Side-chain swaps in a minibinder against a Caulobacter thioredoxin domain-containing protein

The binder covers a surface made mostly of loops and short stretches of helix on a thioredoxin domain-containing protein from Caulobacter. This patch mixes exposed tryptophan and leucine side chains with glycines and charged residues.

The target's sequence is: MSGIQINRRTVFGLAALAGAGSARAQTGQVGLGSPSLVFGFSGRAAAAGRFADRHGHEKQLADFRGRVVLLNLWSSWCGPCRIEMPSLDRLAAAFAGELAVLPVSFDGRGWPAVDDFWGNRFANLTPYLAKDNALTESYGALGLPFSVLIDRTGREVARLPRAAEWDRGAYRSLIAKTVLTQR

The 64-residue starting binder is: MKEEARVHVSPSFYNDPREYLRKLRERAKKRGIPLKIDSNGYAYLLESQKKEFKKIVYEIMREQ

Backbone model:
Amino acid sequence: MSGIQINRRTVFGLAALAGAGSARAQTGQVGLGSPSLVFGFSGRAAAAGRFADRHGHEKQLADFRGRVVLLNLWSSWCGPCRIEMPSLDRLAAAFAGELAVLPVSFDGRGWPAVDDFWGNRFANLTPYLAKDNALTESYGALGLPFSVLIDRTGREVARLPRAAEWDRGAYRSLIAKTVLTQR
Amino acid sequence: MKEEARVHVSPSFYNDPREYLRKLRERAKKRGIPLKIDSNGYAYLLESQKKEFKKIVYEIMREQ
Repeated sequence: MSGIQINRRTVFGLAALAGAGSARAQTGQVGLGSPSLVFGFSGRAAAAGRFADRHGHEKQLADFRGRVVLLNLWSSWCGPCRIEMPSLDRLAAAFAGELAVLPVSFDGRGWPAVDDFWGNRFANLTPYLAKDNALTESYGALGLPFSVLIDRTGREVARLPRAAEWDRGAYRSLIAKTVLTQR
Repeated sequence: MKEEARVHVSPSFYNDPREYLRKLRERAKKRGIPLKIDSNGYAYLLESQKKEFKKIVYEIMREQ
């Protein structure tokens, strides 16, 4: 719940905008560390958007119903995306058979750009290439990486608009909980 | 009250953040969006302009 109510205070923060120098407690804000998982969209149907595997087979999120899905929107030019990808590979290995990790690239240069980074580094992942911007637009992903956890019925559980070490800590715990408690 | 919005444009995700911000400002100007971007990567604009502004971001994202 933290942070979401800031927009309500934007109307109240009109006074803060008008008196920005005096109303800004933000320089001394003692707070939470990094941004956390976003649960405000829980229960929404997964976005419609097409992506393809290396063989050109078209996919969409509905094709993965029955499995918990971690959708990962990324690009090869994105530094934090590249840094987190090994943790996604380890996560996929740890939850093989129960979790579909879907790394969907938004590289406009296509498979050559993906392959330049990917090589054969990630034995537990299948990369996909987005056909357009529908997924990033539907989720409002203005930066990468952007990840969405989706339950077996195709409904959102959480979003993460940043990189993570997915195979440990709170991120791994959320995946485990979702796999064990979602039917 | 003004209908203002704040959008994080994530310049640190790009190989060349200054070039990205330059393209973003140039294209916003062409569309009549008075764009202000602070040192933390937040763009300030009118709420009514947010949809068109996001299209610019998605265009640049795919051009990389």

All structures and binding effects here come from computation, and none is measured. Each mutant is built on the best design so far, called the current lead, and compared with it.

The binder's Tyr58, in its second helix, rests against the target's Asn133, Thr136, Glu137 and Leu142 and hydrogen-bonds to the Thr136 backbone. What happens with the swap Tyr58 to His? The modelled interaction gets weaker, and the mutant has no reliable placement. A smaller, more polar ring probably covers this partly nonpolar spot less well.

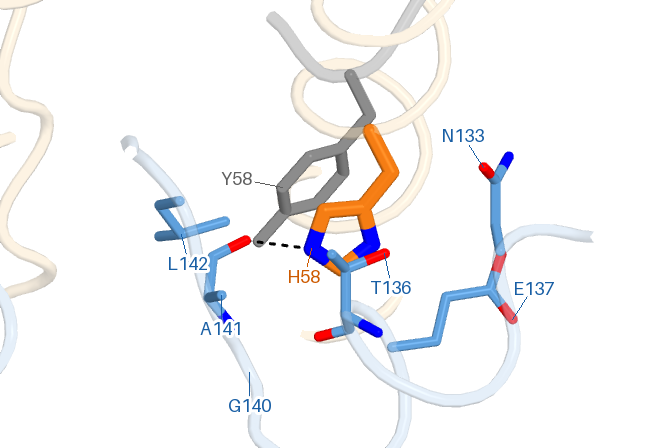
Tyr58 to His near target Asn133, Thr136, Glu137 and Leu142, with the old side chain gray, the new one orange and the target's residues blue. These views use one predicted model apiece and draw its polar contacts as dashes; the discussion ignores those that don't recur across predictions.

In a binder loop, Tyr14 leans on the target's Trp77. How does Tyr14 to Glu fare? It is expected to be a weaker binder, and its position on the target is uncertain. A carboxylate is likely a poor substitute for a ring against the tryptophan.

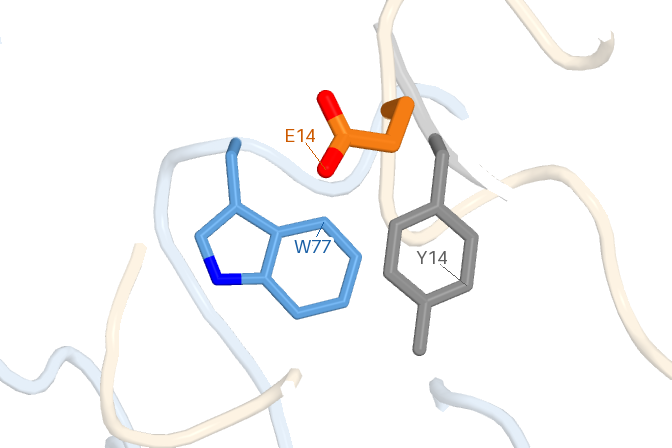
Tyr14 to Glu, laid onto the earlier design's pose, beside target Trp77.

Binder Tyr58 has the target's acidic Glu137 among its neighbors. What does Tyr58 to Arg do? The modelled interaction weakens, and no dependable pose emerges. Any attraction to the glutamate apparently fails to make up for the tyrosine's packing on Thr136 and Leu142.

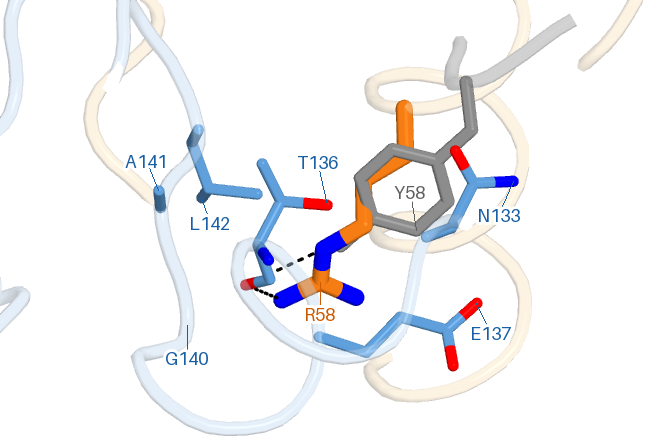
Tyr58 to Arg near target Thr136, Glu137 and Leu142.

Further along that helix, binder Arg62 touches the target's Asp132 and Asn133 and forms a backbone-to-backbone hydrogen bond with Gly108. What follows from Arg62 to Lys? A weaker binder is expected, again without a settled pose. Positive charge alone seems insufficient, perhaps because lysine lacks arginine's broad, flat end.

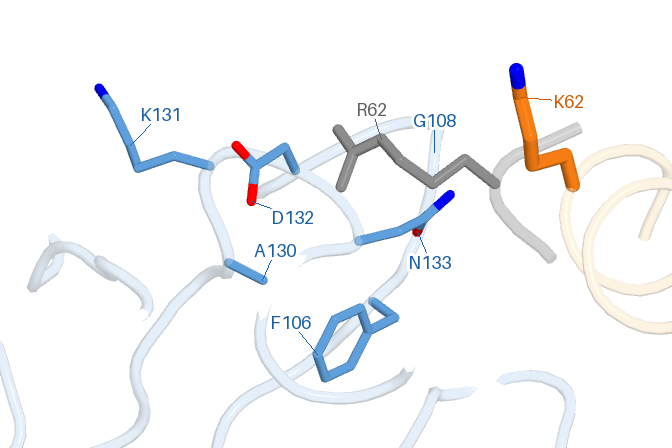
Arg62 to Lys near target Gly108, Asp132 and Asn133.

And what of Arg62 to Trp, at that same spot beside the target's Asp132 and Asn133? The modelled interaction gets stronger, and this mutant becomes the current lead. The binder shifts, keeping the bond to Gly108, while the indole lies against Phe106, Gly108, Ala130, Lys131 and Asp132. A wide ring plausibly covers these loops better than a flexible chain does.

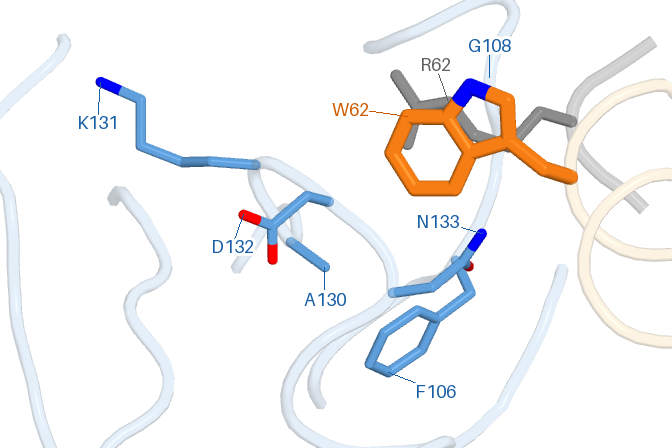
Arg62 to Trp among target Phe106, Gly108, Ala130, Lys131 and Asp132.

Loop residue Asn15 of the binder now hydrogen-bonds to the backbone of target Trp77. What is the effect of Asn15 to Asp? The mutant is expected to be a stronger binder, so the swap is kept. In a shifted pose, Asp15 bonds to Trp77 backbone to backbone and forms a salt bridge with the target's Arg82, while binder Phe13 gains contact with Trp77 and Cys78. The new charge pair is the likely benefit.

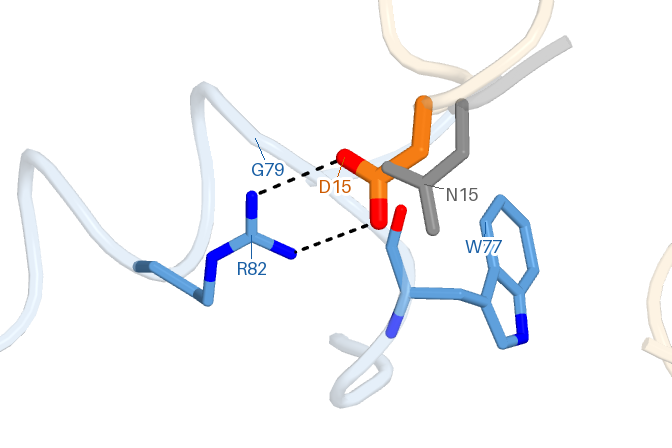
Asn15 to Asp with target Trp77, Gly79 and Arg82.

In the second helix, binder Lys54 touches the target's Leu142, while binder Met61 nestles against Trp77 and Leu144 and hydrogen-bonds to Trp77 through its backbone. How do Lys54 to Leu and Met61 to Asp do together? The modelled interaction gets much weaker, with no trustworthy pose. Putting a charge among nonpolar side chains could be costly, but the pair does not reveal which swap is responsible.

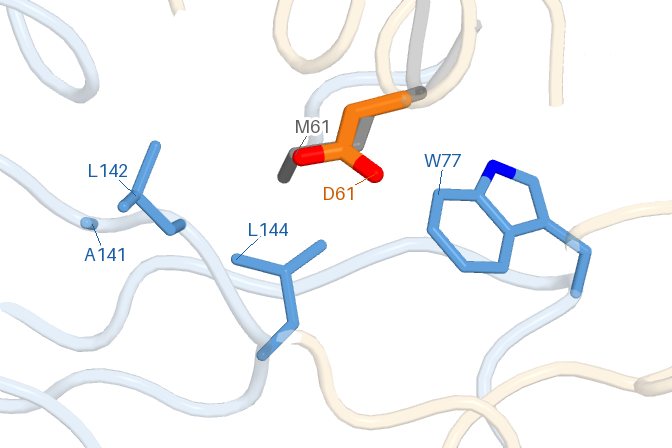
Met61 to Asp, laid onto the earlier design's pose, near target Trp77, Leu142 and Leu144.

Binder Tyr14 still rests on the target's Trp77. What does Tyr14 to Trp bring? This mutant is expected to be a weaker binder. The new ring also touches Trp77, the pose moves, and binder Met61 picks up Leu142. These contacts do not explain the loss, though the extra bulk may sit awkwardly.

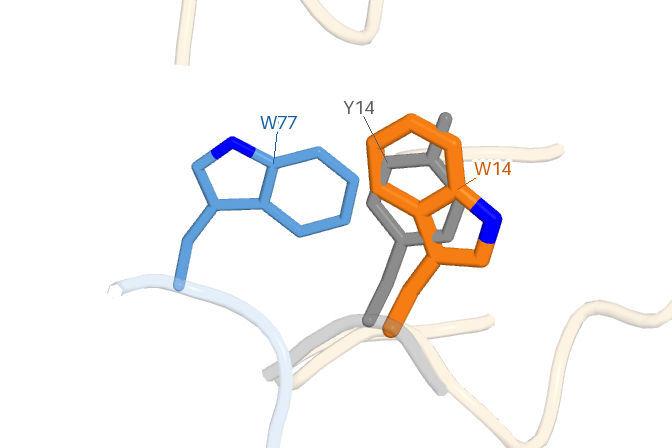
Tyr14 to Trp beside target Trp77.

Asn40 lies in a binder loop and has no lasting contact with the target. Does Asn40 to Trp alter anything? The modelled interaction is about the same, and the current lead stays. The tryptophan finds no steady partner either, so its large surface presumably goes unused.

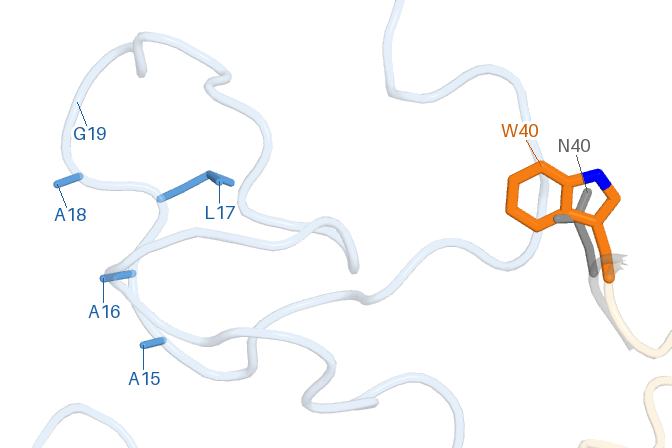
Asn40 to Trp with the target stretch from Ala15 to Gly19.

Binder Phe13 spreads over the target's Trp77, Cys78, Pro80, Gly143 and Leu144 and shares a backbone hydrogen bond with Gly79, while binder Asn40 remains unengaged. What comes of combining Phe13 to Ser with Asn40 to Glu? A much stronger binder is expected, and both swaps enter the current lead.

Ser13 touches Leu144 and hydrogen-bonds to its backbone. As the pose shifts, binder Asp15 gains a hydrogen bond to the Gly79 backbone and binder Met61 reaches Leu142. Glu40 makes no steady contact. The small serine may let the loop seat better, but neither swap is tested alone, so the credit belongs to the pair.

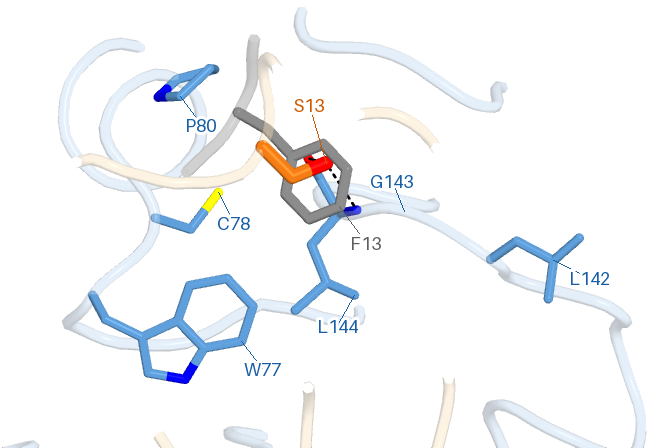
Phe13 to Ser near target Trp77, Cys78, Pro80, Gly143 and Leu144.

Arg6, in the binder's first strand, holds no consistent contact with the target. Does Arg6 to Gln matter? Predicted binding is essentially unchanged, and the swap is left behind. Glutamine also stays unengaged, as suits a position outside the interface.

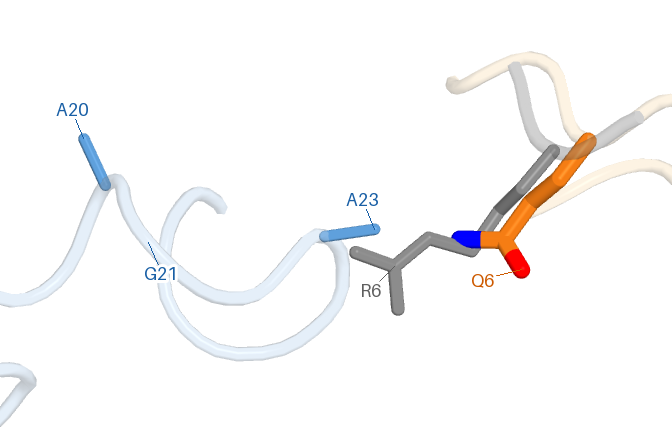
Arg6 to Gln with target Ala20, Gly21 and Ala23.

At binder position 14, the tyrosine continues to lie against target Trp77. Where does Tyr14 to His lead? The modelled interaction strengthens, and the histidine is carried forward. It keeps the ring contact, and Trp77 gains further partners in the binder: Asp15 touches it and bonds backbone to backbone, and the Met61 backbone hydrogen-bonds to it too. Given the results with glutamate and tryptophan, a compact ring seems to preserve packing while leaving its neighbors room.

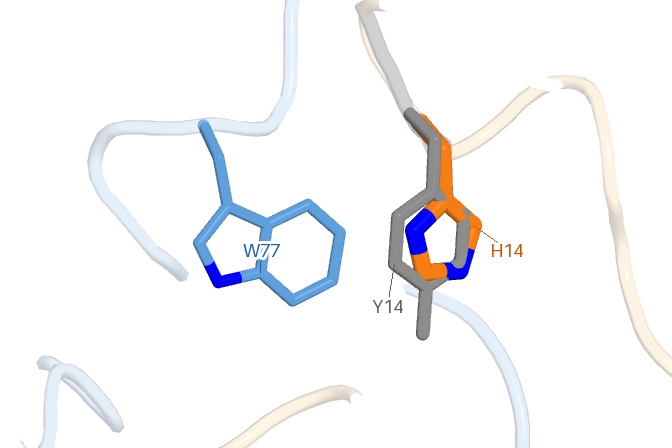
Tyr14 to His beside target Trp77.

Binder Tyr58 retains its contacts with the target's Asn133, Thr136, Glu137 and Leu142, including the hydrogen bond to the Thr136 backbone. How does Tyr58 to Leu compare? The modelled interaction holds roughly level, so the current lead keeps its tyrosine. Leucine loses Asn133 and the hydrogen bond but still touches the others. Alongside histidine and arginine in the earlier background, this suggests that nonpolar packing matters more here than that bond.

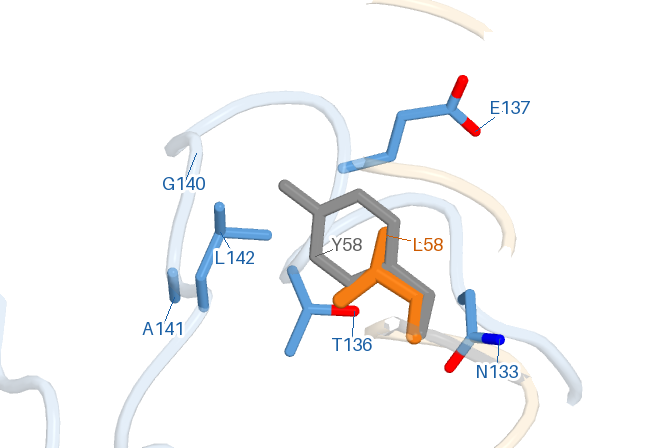
Tyr58 to Leu near target Asn133, Thr136, Glu137 and Leu142.

Binder Trp62 now spans the target's Phe106, Gly108 and Ala130 through Asn133, with its backbone bonded to Gly108. What is the result of Trp62 to Ile? The expectation is a weaker binder. Isoleucine keeps the backbone bond but packs only against Phe106 and Asn133. Binder Met61 gains contact with Thr136, while binder Tyr58 loses its hydrogen bond there. Breadth appears to count for more at this position than hydrophobicity alone.

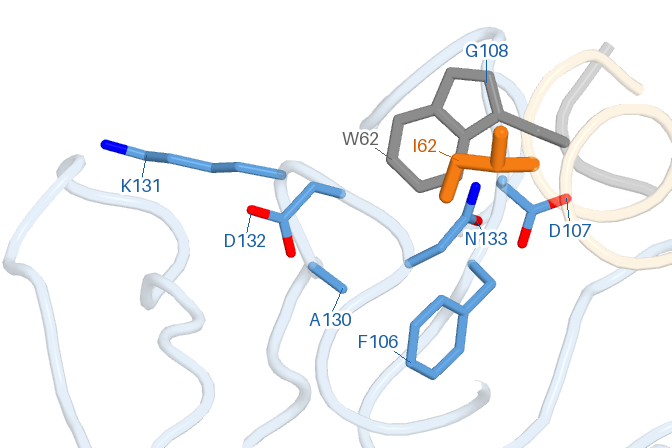
Trp62 to Ile near target Phe106, Gly108 and Ala130 through Asn133.

Binder Lys54 has just the target's Leu142 as its packing partner. What does Lys54 to Gly do on its own? The modelled interaction becomes far weaker. Glycine only grazes Leu142 and the binder moves, losing the packing of Ser13 on Leu144 and of Met61 on Leu142, along with the Asp15 bond to Gly79. New contacts, from binder Val7 to Leu142, Tyr58 to the Ala141 backbone and Trp62 to Asp107, evidently do not compensate. The lysine's carbon chain may help seat the helix, which glycine could also loosen.

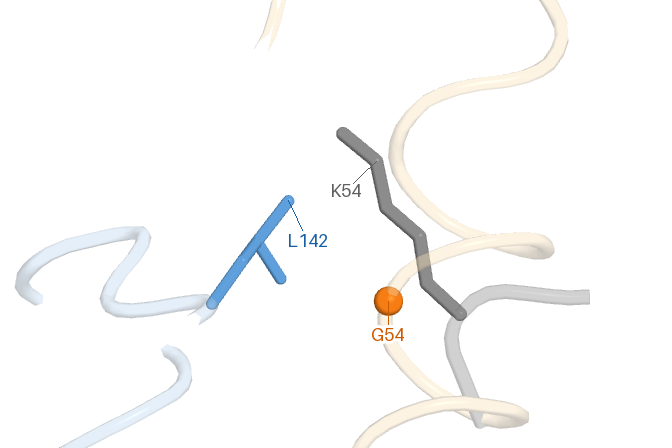
Lys54 to Gly beside target Leu142.

The best design overall carries Phe13 to Ser, Tyr14 to His, Asn15 to Asp, Asn40 to Glu and Arg62 to Trp. It is expected to be a much stronger binder than the start, and its interface is modelled with confidence.

Its sequence is: MKEEARVHVSPSSHDDPREYLRKLRERAKKRGIPLKIDSEGYAYLLESQKKEFKKIVYEIMWEQ

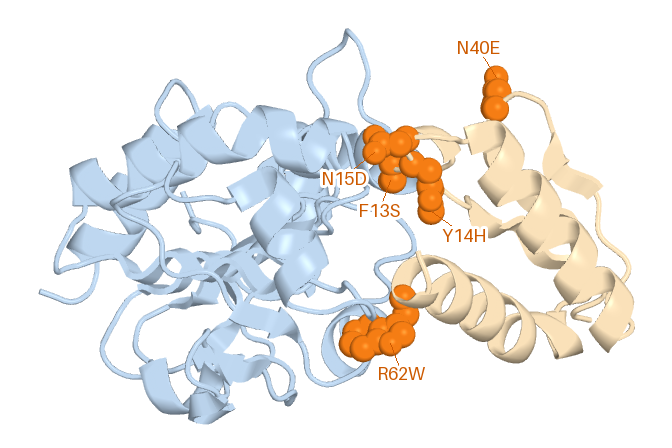
The final complex, with the target pale blue, the binder pale orange and the side chains that differ from the start as orange spheres.

The predictions favor a binder that grips this target with one loop and one helix. In the loop, they favor a compact ring at position 14 against target Trp77 and an aspartate at 15 facing Arg82. Serine at 13, bonded to the Leu144 backbone, is supported only together with Glu40. In the helix, Lys54, Val57, Tyr58 and Met61 surround the target's Leu142, with Met61 also reaching Trp77 and Leu144. Position 58 takes tyrosine or leucine, and 62 does best with a broad tryptophan across Phe106, Gly108 and Ala130 through Asn133. Binder Gln64, never varied, adds contacts with Trp77 and Arg109.

The predictions disfavor glutamate or tryptophan at 14, histidine or arginine at 58, lysine or isoleucine at 62, glycine at 54, and Leu54 combined with Asp61. The single swaps at positions 6 and 40, outside the interface, make little predicted difference.